User: A tyrosine lies exposed on a strand of the ribonuclease P protein component from Bacillales, in a site rich in lysine and arginine. What does this target want from an 88-residue minibinder?

The target: MKKKNRIKKNEDFQQVFKKGKSIANRQFVIYTLHRAEEKEFRLGLSVSKKIGNAVTRNRVKRLVKQIFLEEKDFLSTGKDYIVIARKPAAELNYEEVRNSLFHLFKKARLLTKKKNGEK

The starting binder: MSDEEAFRLFNKYQSLFLEYLYKFAKEDENGDDQPLDFDSDPSERGEVFKRLYDSFEDAGDINAENIKKLLSNPEFQDAMRRFKRLMQ

Co-folded model of the target and the binder:
């Protein structure tokens, strides 16, 4: 994932938590904050040491990043997203992570019907 | 307490906790931020962050019943009070 699509500053994380909206299921919490005049999304990841060892944590991060990249053309733009992995996420494979994130994307209306920029 | 009030208060506390947890975040080996490693902090700050983190994770599914149980727990209430004092 390119640096322009990542939240890097702690202050930006803090603002999303402070001012953003949240939605959650068993495996994940997603915070979103609208960013005025931004065309692209940014993604921040939070995977605590309590979820598992470094291998497990890196795997969960990579799966979440992969799904955001695969869906970037359909995800609502101009937002900061923070995905927090909860302990049950450690046990999920790719399809289970995807299904769990899509459950939240749909409930929060974060998906467009058409590819961004079409029509 | 209504369900709506419980969700509002829970979101307020969780958002406040996460805001300050990331105030002290450190970059990991892959360039991603990690929350404060409070298990290695022996001070009152480390203890309070650990208790709150565990409380939020142990609450289980995010529903009104579990949230109300968490919010009424005296140990959570004490930890949240101490947290607010320490973060001022």
């Amino acid at each position: 994932m390119k640096k322009k699509n990542r939240i890097k500053k702690n202050e930006d994380f803090q603002q999303v938590f402070k001012k953003g909206k949240s939605i959650a299921n068993r495996q994940f919490v997603i915070y979103t904050l609208h960013r005025a005049e931004e065309k692209e999304f940014r993604l921040g990841l939070s995977v605590s040491k309590k979820i598992g060892n470094a291998v497990t944590r890196n795997r969960v991060k990579r799966l979440v990043k992969q799904i955001f990249l695969e869906e970037k053309d359909f995800l609502s733009t101009g937002k900061d997203y923070i995905v927090i992995a909860r302990k049950p996420a450690a046990e999920l494979n790719y399809e289970e992570v995807r299904n769990s994130l899509f459950h939240l994307f749909k409930k929060a209306r974060l998906l467009t019907k058409k590819k961004n920029g079409e029509k | 307490m209504s369900d709506e009030e419980a969700f509002r208060l829970f979101n307020k506390y969780q958002s406040l906790f996460l805001e300050y947890l990331y105030k002290f975040a450190k970059e990991d080996e892959n360039g991603d931020d990690q929350p404060l490693d409070f298990d290695s902090d022996p001070s009152e700050r480390g203890e309070v962050f650990k208790r709150l983190y565990d409380s939020f994770e142990d609450a289980g599914d995010i529903n009104a019943e579990n949230i109300k149980k968490l919010l009424s727990n005296p140990e959570f209430q004490d930890a949240m009070r101490r947290f607010k004092r320490l973060m001022q």

Model: We can compare each mutant with the template, meaning the best design so far. All structures, and all verdicts on whether binding rises, falls or holds, are computed rather than measured.

User: Will the target be bound less tightly after the binder edit Y22L?

Model: Yes, less tightly, by prediction. Y22, in the binder's first helix, rests against target F13 and F17 and hydrogen-bonds to S46, while its backbone bonds to N10. The mutant cannot be placed reliably, but leucine lacks both the ring and the hydroxyl, which plausibly explains the loss.

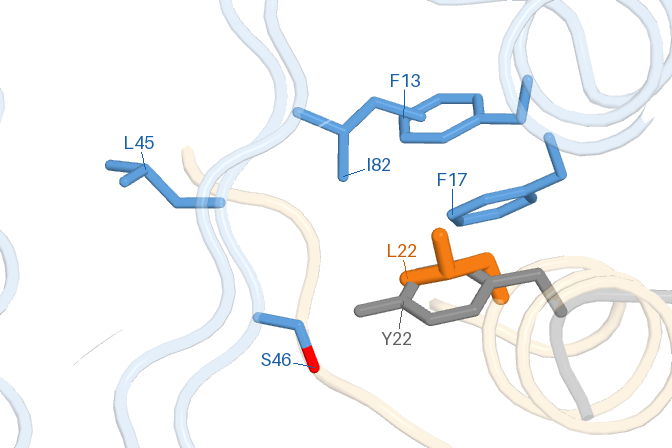
Y22L beside target F13, F17 and S46, with the old side chain gray, the new one orange and target residues blue. Throughout, dashed lines are the polar contacts of just the one model drawn; the text follows the consensus of the predictions, so the two can differ.

User: Is L18V an improvement or a regression?

Model: A predicted regression. L18, on the same helix, sits against a hydrophobic patch formed by target F17, Y31 and I84. The mutant's placement is uncertain. Valine is shorter and less comfortable in a helix, so it may fill that patch poorly.

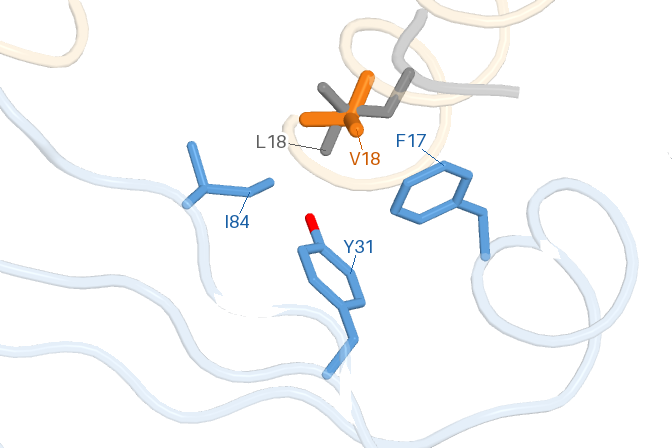
L18V with target F17, Y31 and I84.

User: What would you expect from N30D?

Model: Expect roughly unchanged binding. The binder's loop residue N30 hydrogen-bonds to target N58, whereas aspartate only grazes N58 and R6. Elsewhere, binder D39 gains a salt bridge to target K50, perhaps offsetting the lost bond. The template keeps N30.

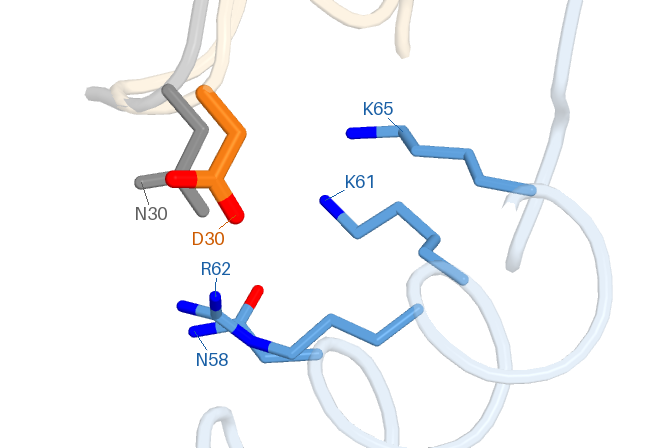
N30D with target N58, K61, R62 and K65.

User: How's binding affected by K23H?

Model: Negatively, in the prediction. K23, in the binder's first helix, leans on target Q14, and no dependable arrangement emerges with histidine. A short, rigid ring may be a poor substitute for lysine's flexible chain.

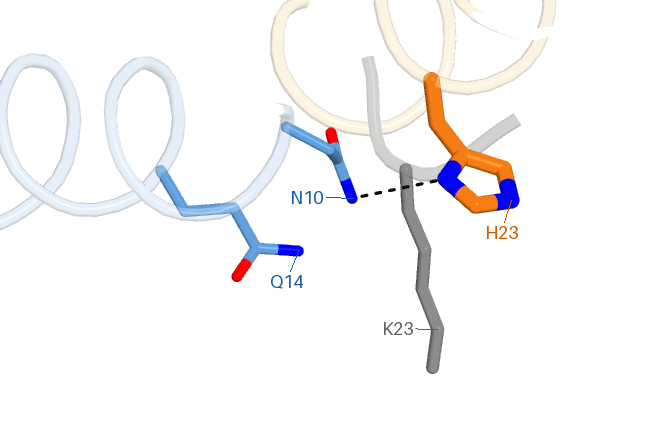
K23H with target N10 and Q14.

User: Is the D32E mutant a stronger binder than the template, or a weaker one?

Model: A far stronger one, as modelled, and it becomes the template. D32, on the binder's second strand, forms salt bridges with target R6 and K65. Glutamate keeps only the K65 bridge, but target R86 gains a hydrogen bond from the backbone of binder F56 and a salt bridge from E57. The longer acid may let the binder settle differently, bringing its second helix against the target.

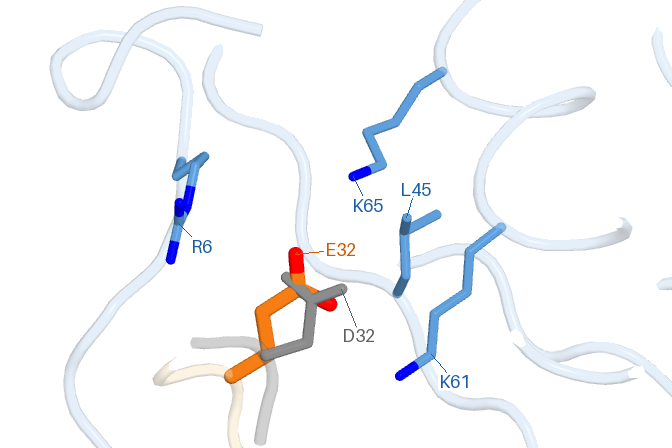
D32E with target R6, L45, K61 and K65.

User: So if I introduce S15Y, does binding go down?

Model: Yes, predicted binding drops sharply. S15, in the binder's first helix, hydrogen-bonds to target Y31 and the backbone of F17. The mutant has no trustworthy placement. Serine suits close polar contacts, and a bulky ring probably cannot fit in its place.

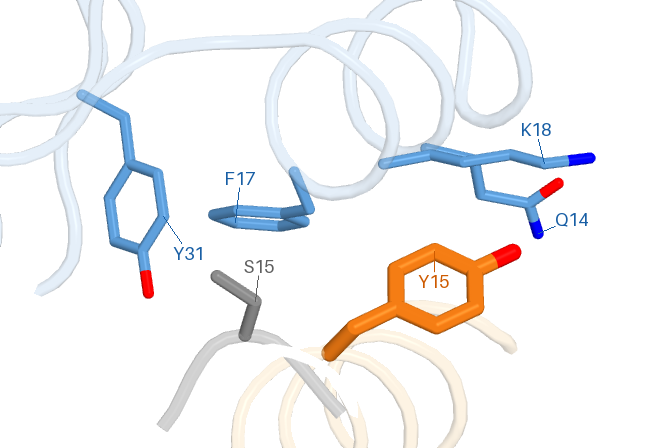
S15Y with target Q14, F17, K18 and Y31.

User: Will the target be held less tightly after D37S?

Model: Yes, a looser hold is predicted. The binder's loop residue D37 forms a salt bridge with target K49, which neutral serine hardly reaches. Some contacts appear elsewhere, but others vanish, including the bridge from binder E57 to target R86. A negative charge seems useful here.

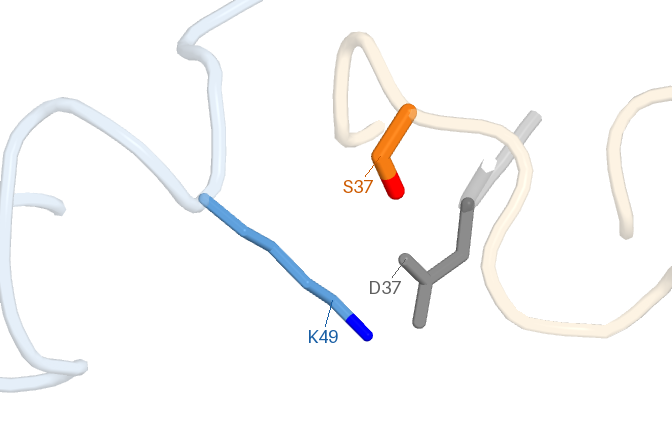
D37S with target K49.

User: Is Y53W a step forward or back?

Model: A large step back in computed binding. Y53, in the binder's second helix, lies against target S48 and K50, and so does tryptophan, so the local contacts don't explain it. The bridge from binder E57 to target R86 disappears, suggesting that the larger ring may displace the helix.

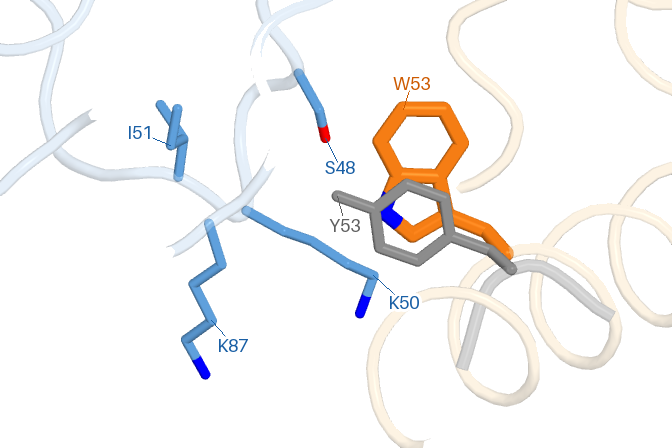
Y53W with target S48, K50, I51 and K87.

User: What should I expect with D28T?

Model: Expect much weaker binding, most likely. D28, on the binder's first strand, pairs with target K61 in the starting design but has no stable partner in the template. The threonine mutant cannot be positioned with confidence. Contacts leave this unexplained, though local folding or overall charge could matter.

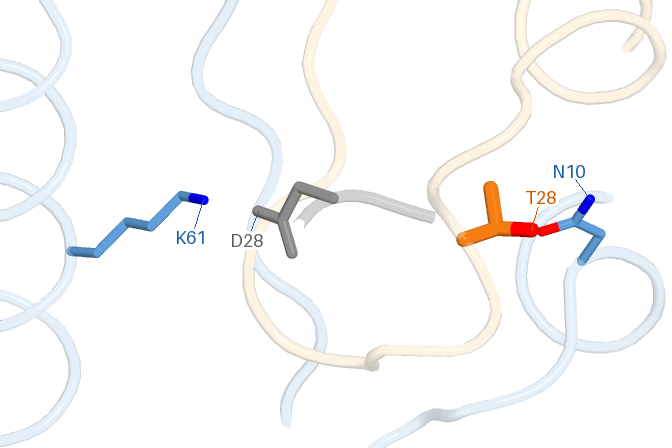
D28T laid onto the earlier design's pose, with target N10 and K61.

User: How does D54Q affect binding?

Model: It lowers predicted binding. D54, in the binder's second helix, makes a salt bridge with target K50, while glutamine finds no lasting contact. Removing the charge opposite that lysine is the likely cost.

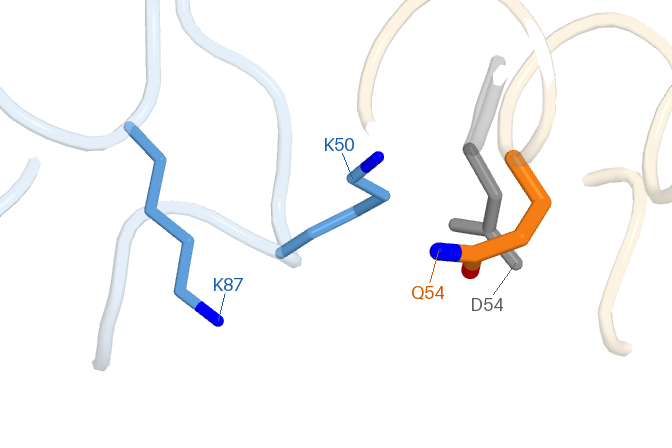
D54Q with target K50 and K87.

User: Which better describes D54W, stronger or weaker than the template?

Model: Far weaker, by prediction. Tryptophan lies against target K50 and K87, but the salt bridge is gone, as is the hydrogen bond from binder N11 to target S22. Both replacements for D54 remove its charge, and added bulk apparently does not compensate.

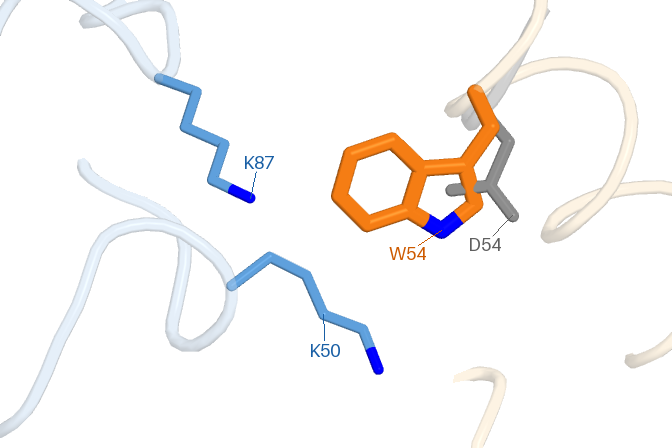
D54W with target K50 and K87.

User: If I make E19D, does binding fall?

Model: Yes, modelled binding falls steeply. E19, in the binder's first helix, lies along target Q14 and K18. How the mutant sits is unclear. Aspartate keeps the charge, so its shorter reach or weaker preference for helices is the likelier cause.

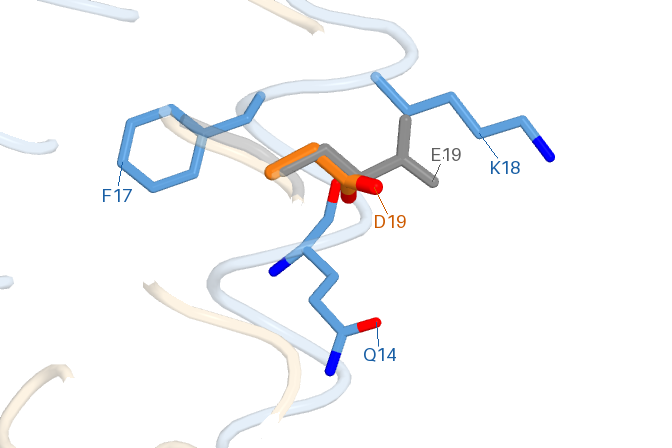
E19D laid onto the earlier design's pose, with target Q14, F17 and K18.

User: Will the target be bound less tightly after K23N?

Model: Yes, far less tightly, the prediction says. Binder K23 only brushes target Q14 in this template, and the mutant has no reliable fit, so contacts explain little. Both histidine and asparagine are shorter than lysine and less favorable in helices, and either difference could matter.

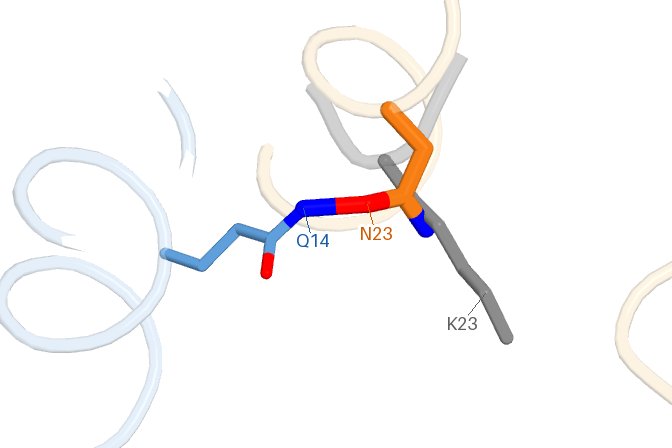
K23N with target Q14.

User: Is D33A an improvement or a regression?

Model: A large predicted improvement, so it joins D32E in the template. D33, on the binder's second strand, touches target N10 and F13 and hydrogen-bonds to the N10 backbone. Alanine still touches both, and its backbone now bonds to that of target K8. A small nonpolar group probably suits the phenylalanine better than a charge does and lets the backbones meet. The gain comes even though binder D54 loses its bridge to target K50.

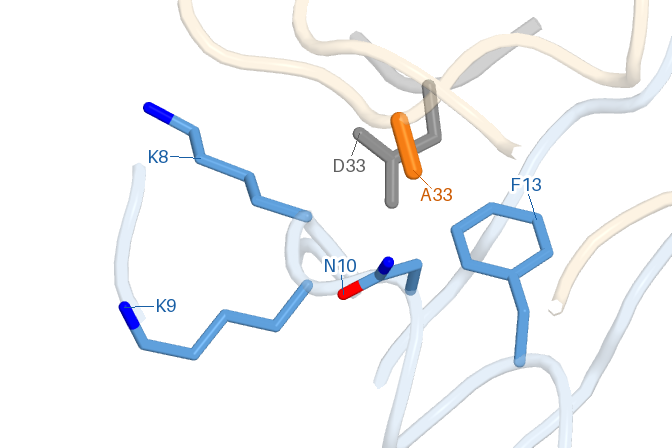
D33A with target K8, K9, N10 and F13.

User: What would you expect if A33V were applied?

Model: Expect weaker binding. Valine contacts target K8 and F13 but gives up alanine's backbone bond to K8 and its contact with N10, although binder E32 regains a bridge to target K65. Like aspartate, valine may be too large for the backbones to pair.

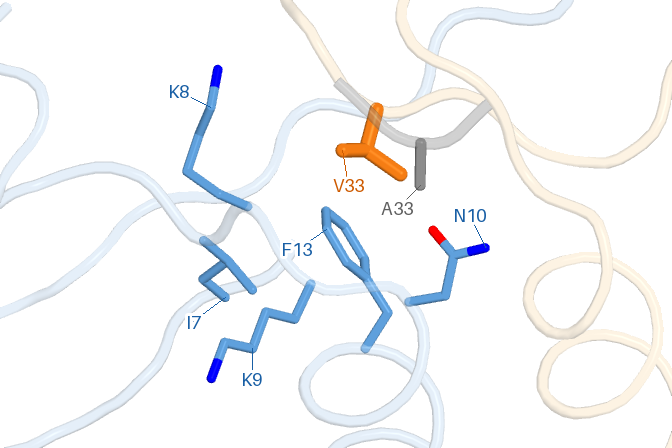
A33V with target I7, K8, K9, N10 and F13.

User: How's binding affected by A25G?

Model: Positively, as computed, and the edit is kept. The binder's loop residue A25 makes only glancing contact with target N10 in the template, whereas glycine hydrogen-bonds to it through the backbone. Alanine makes such a bond in the starting design, so glycine's flexibility may help the loop recover it alongside the other edits.

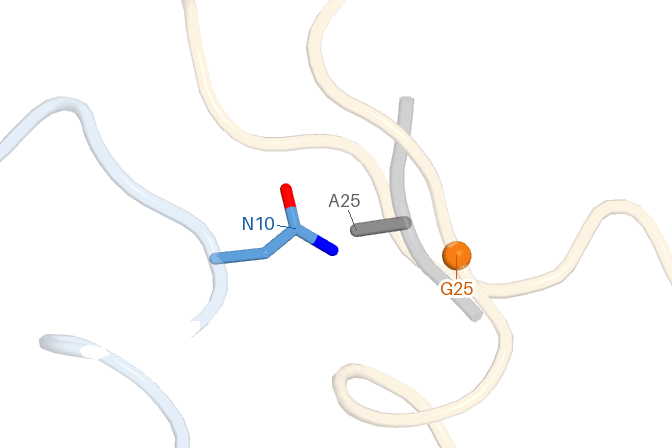
A25G with target N10.

User: Which design comes out best overall?

Model: The one carrying D32E, D33A and A25G, which is predicted to bind far better than the start and has a confidently modelled interface.

Its sequence: MSDEEAFRLFNKYQSLFLEYLYKFGKEDENGEAQPLDFDSDPSERGEVFKRLYDSFEDAGDINAENIKKLLSNPEFQDAMRRFKRLMQ

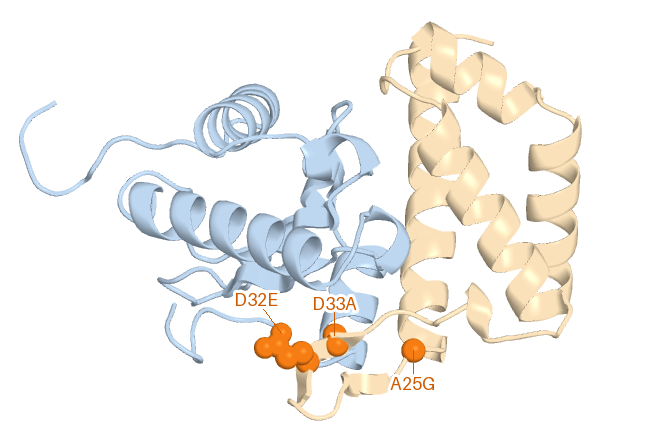
The whole final complex, with the target pale blue, the binder pale orange and side chains that differ from the start as orange spheres.

User: So what does this target want from a binder?

Model: The predictions favor a helix fitted closely to the target's aromatic patch. Binder L18 covers target F17, Y31 and I84, binder Y22 offers a ring to target F13 and F17 and a hydrogen bond to S46, and the small, polar S15 bonds to target Y31. Long side chains at binder E19 and K23 are preferred near target Q14.

Around target K8 to N10, they favor small residues that allow backbone hydrogen bonds, namely glycine at binder position 25 and alanine at 33. Next door at 32, glutamate does better than aspartate and ends up paired with target R6 and K8.

Acids meet the other basic residues too: binder D37, D39, E57 and D61 pair with target K49, K50, R86 and R26, respectively, though only D37 among these is tested by an edit. In the binder's second helix, Y53 and D54 fare better than their replacements, as does D28 on the first strand, even without a steady partner.

The predictions argue against extra bulk at binder positions 15, 33, 53 and 54, shorter side chains at 18, 19, 22 and 23, and removing the acids at 28, 37 and 54. Yet a basic target does not call for acid everywhere: at binder position 33, beside target F13, they favor alanine.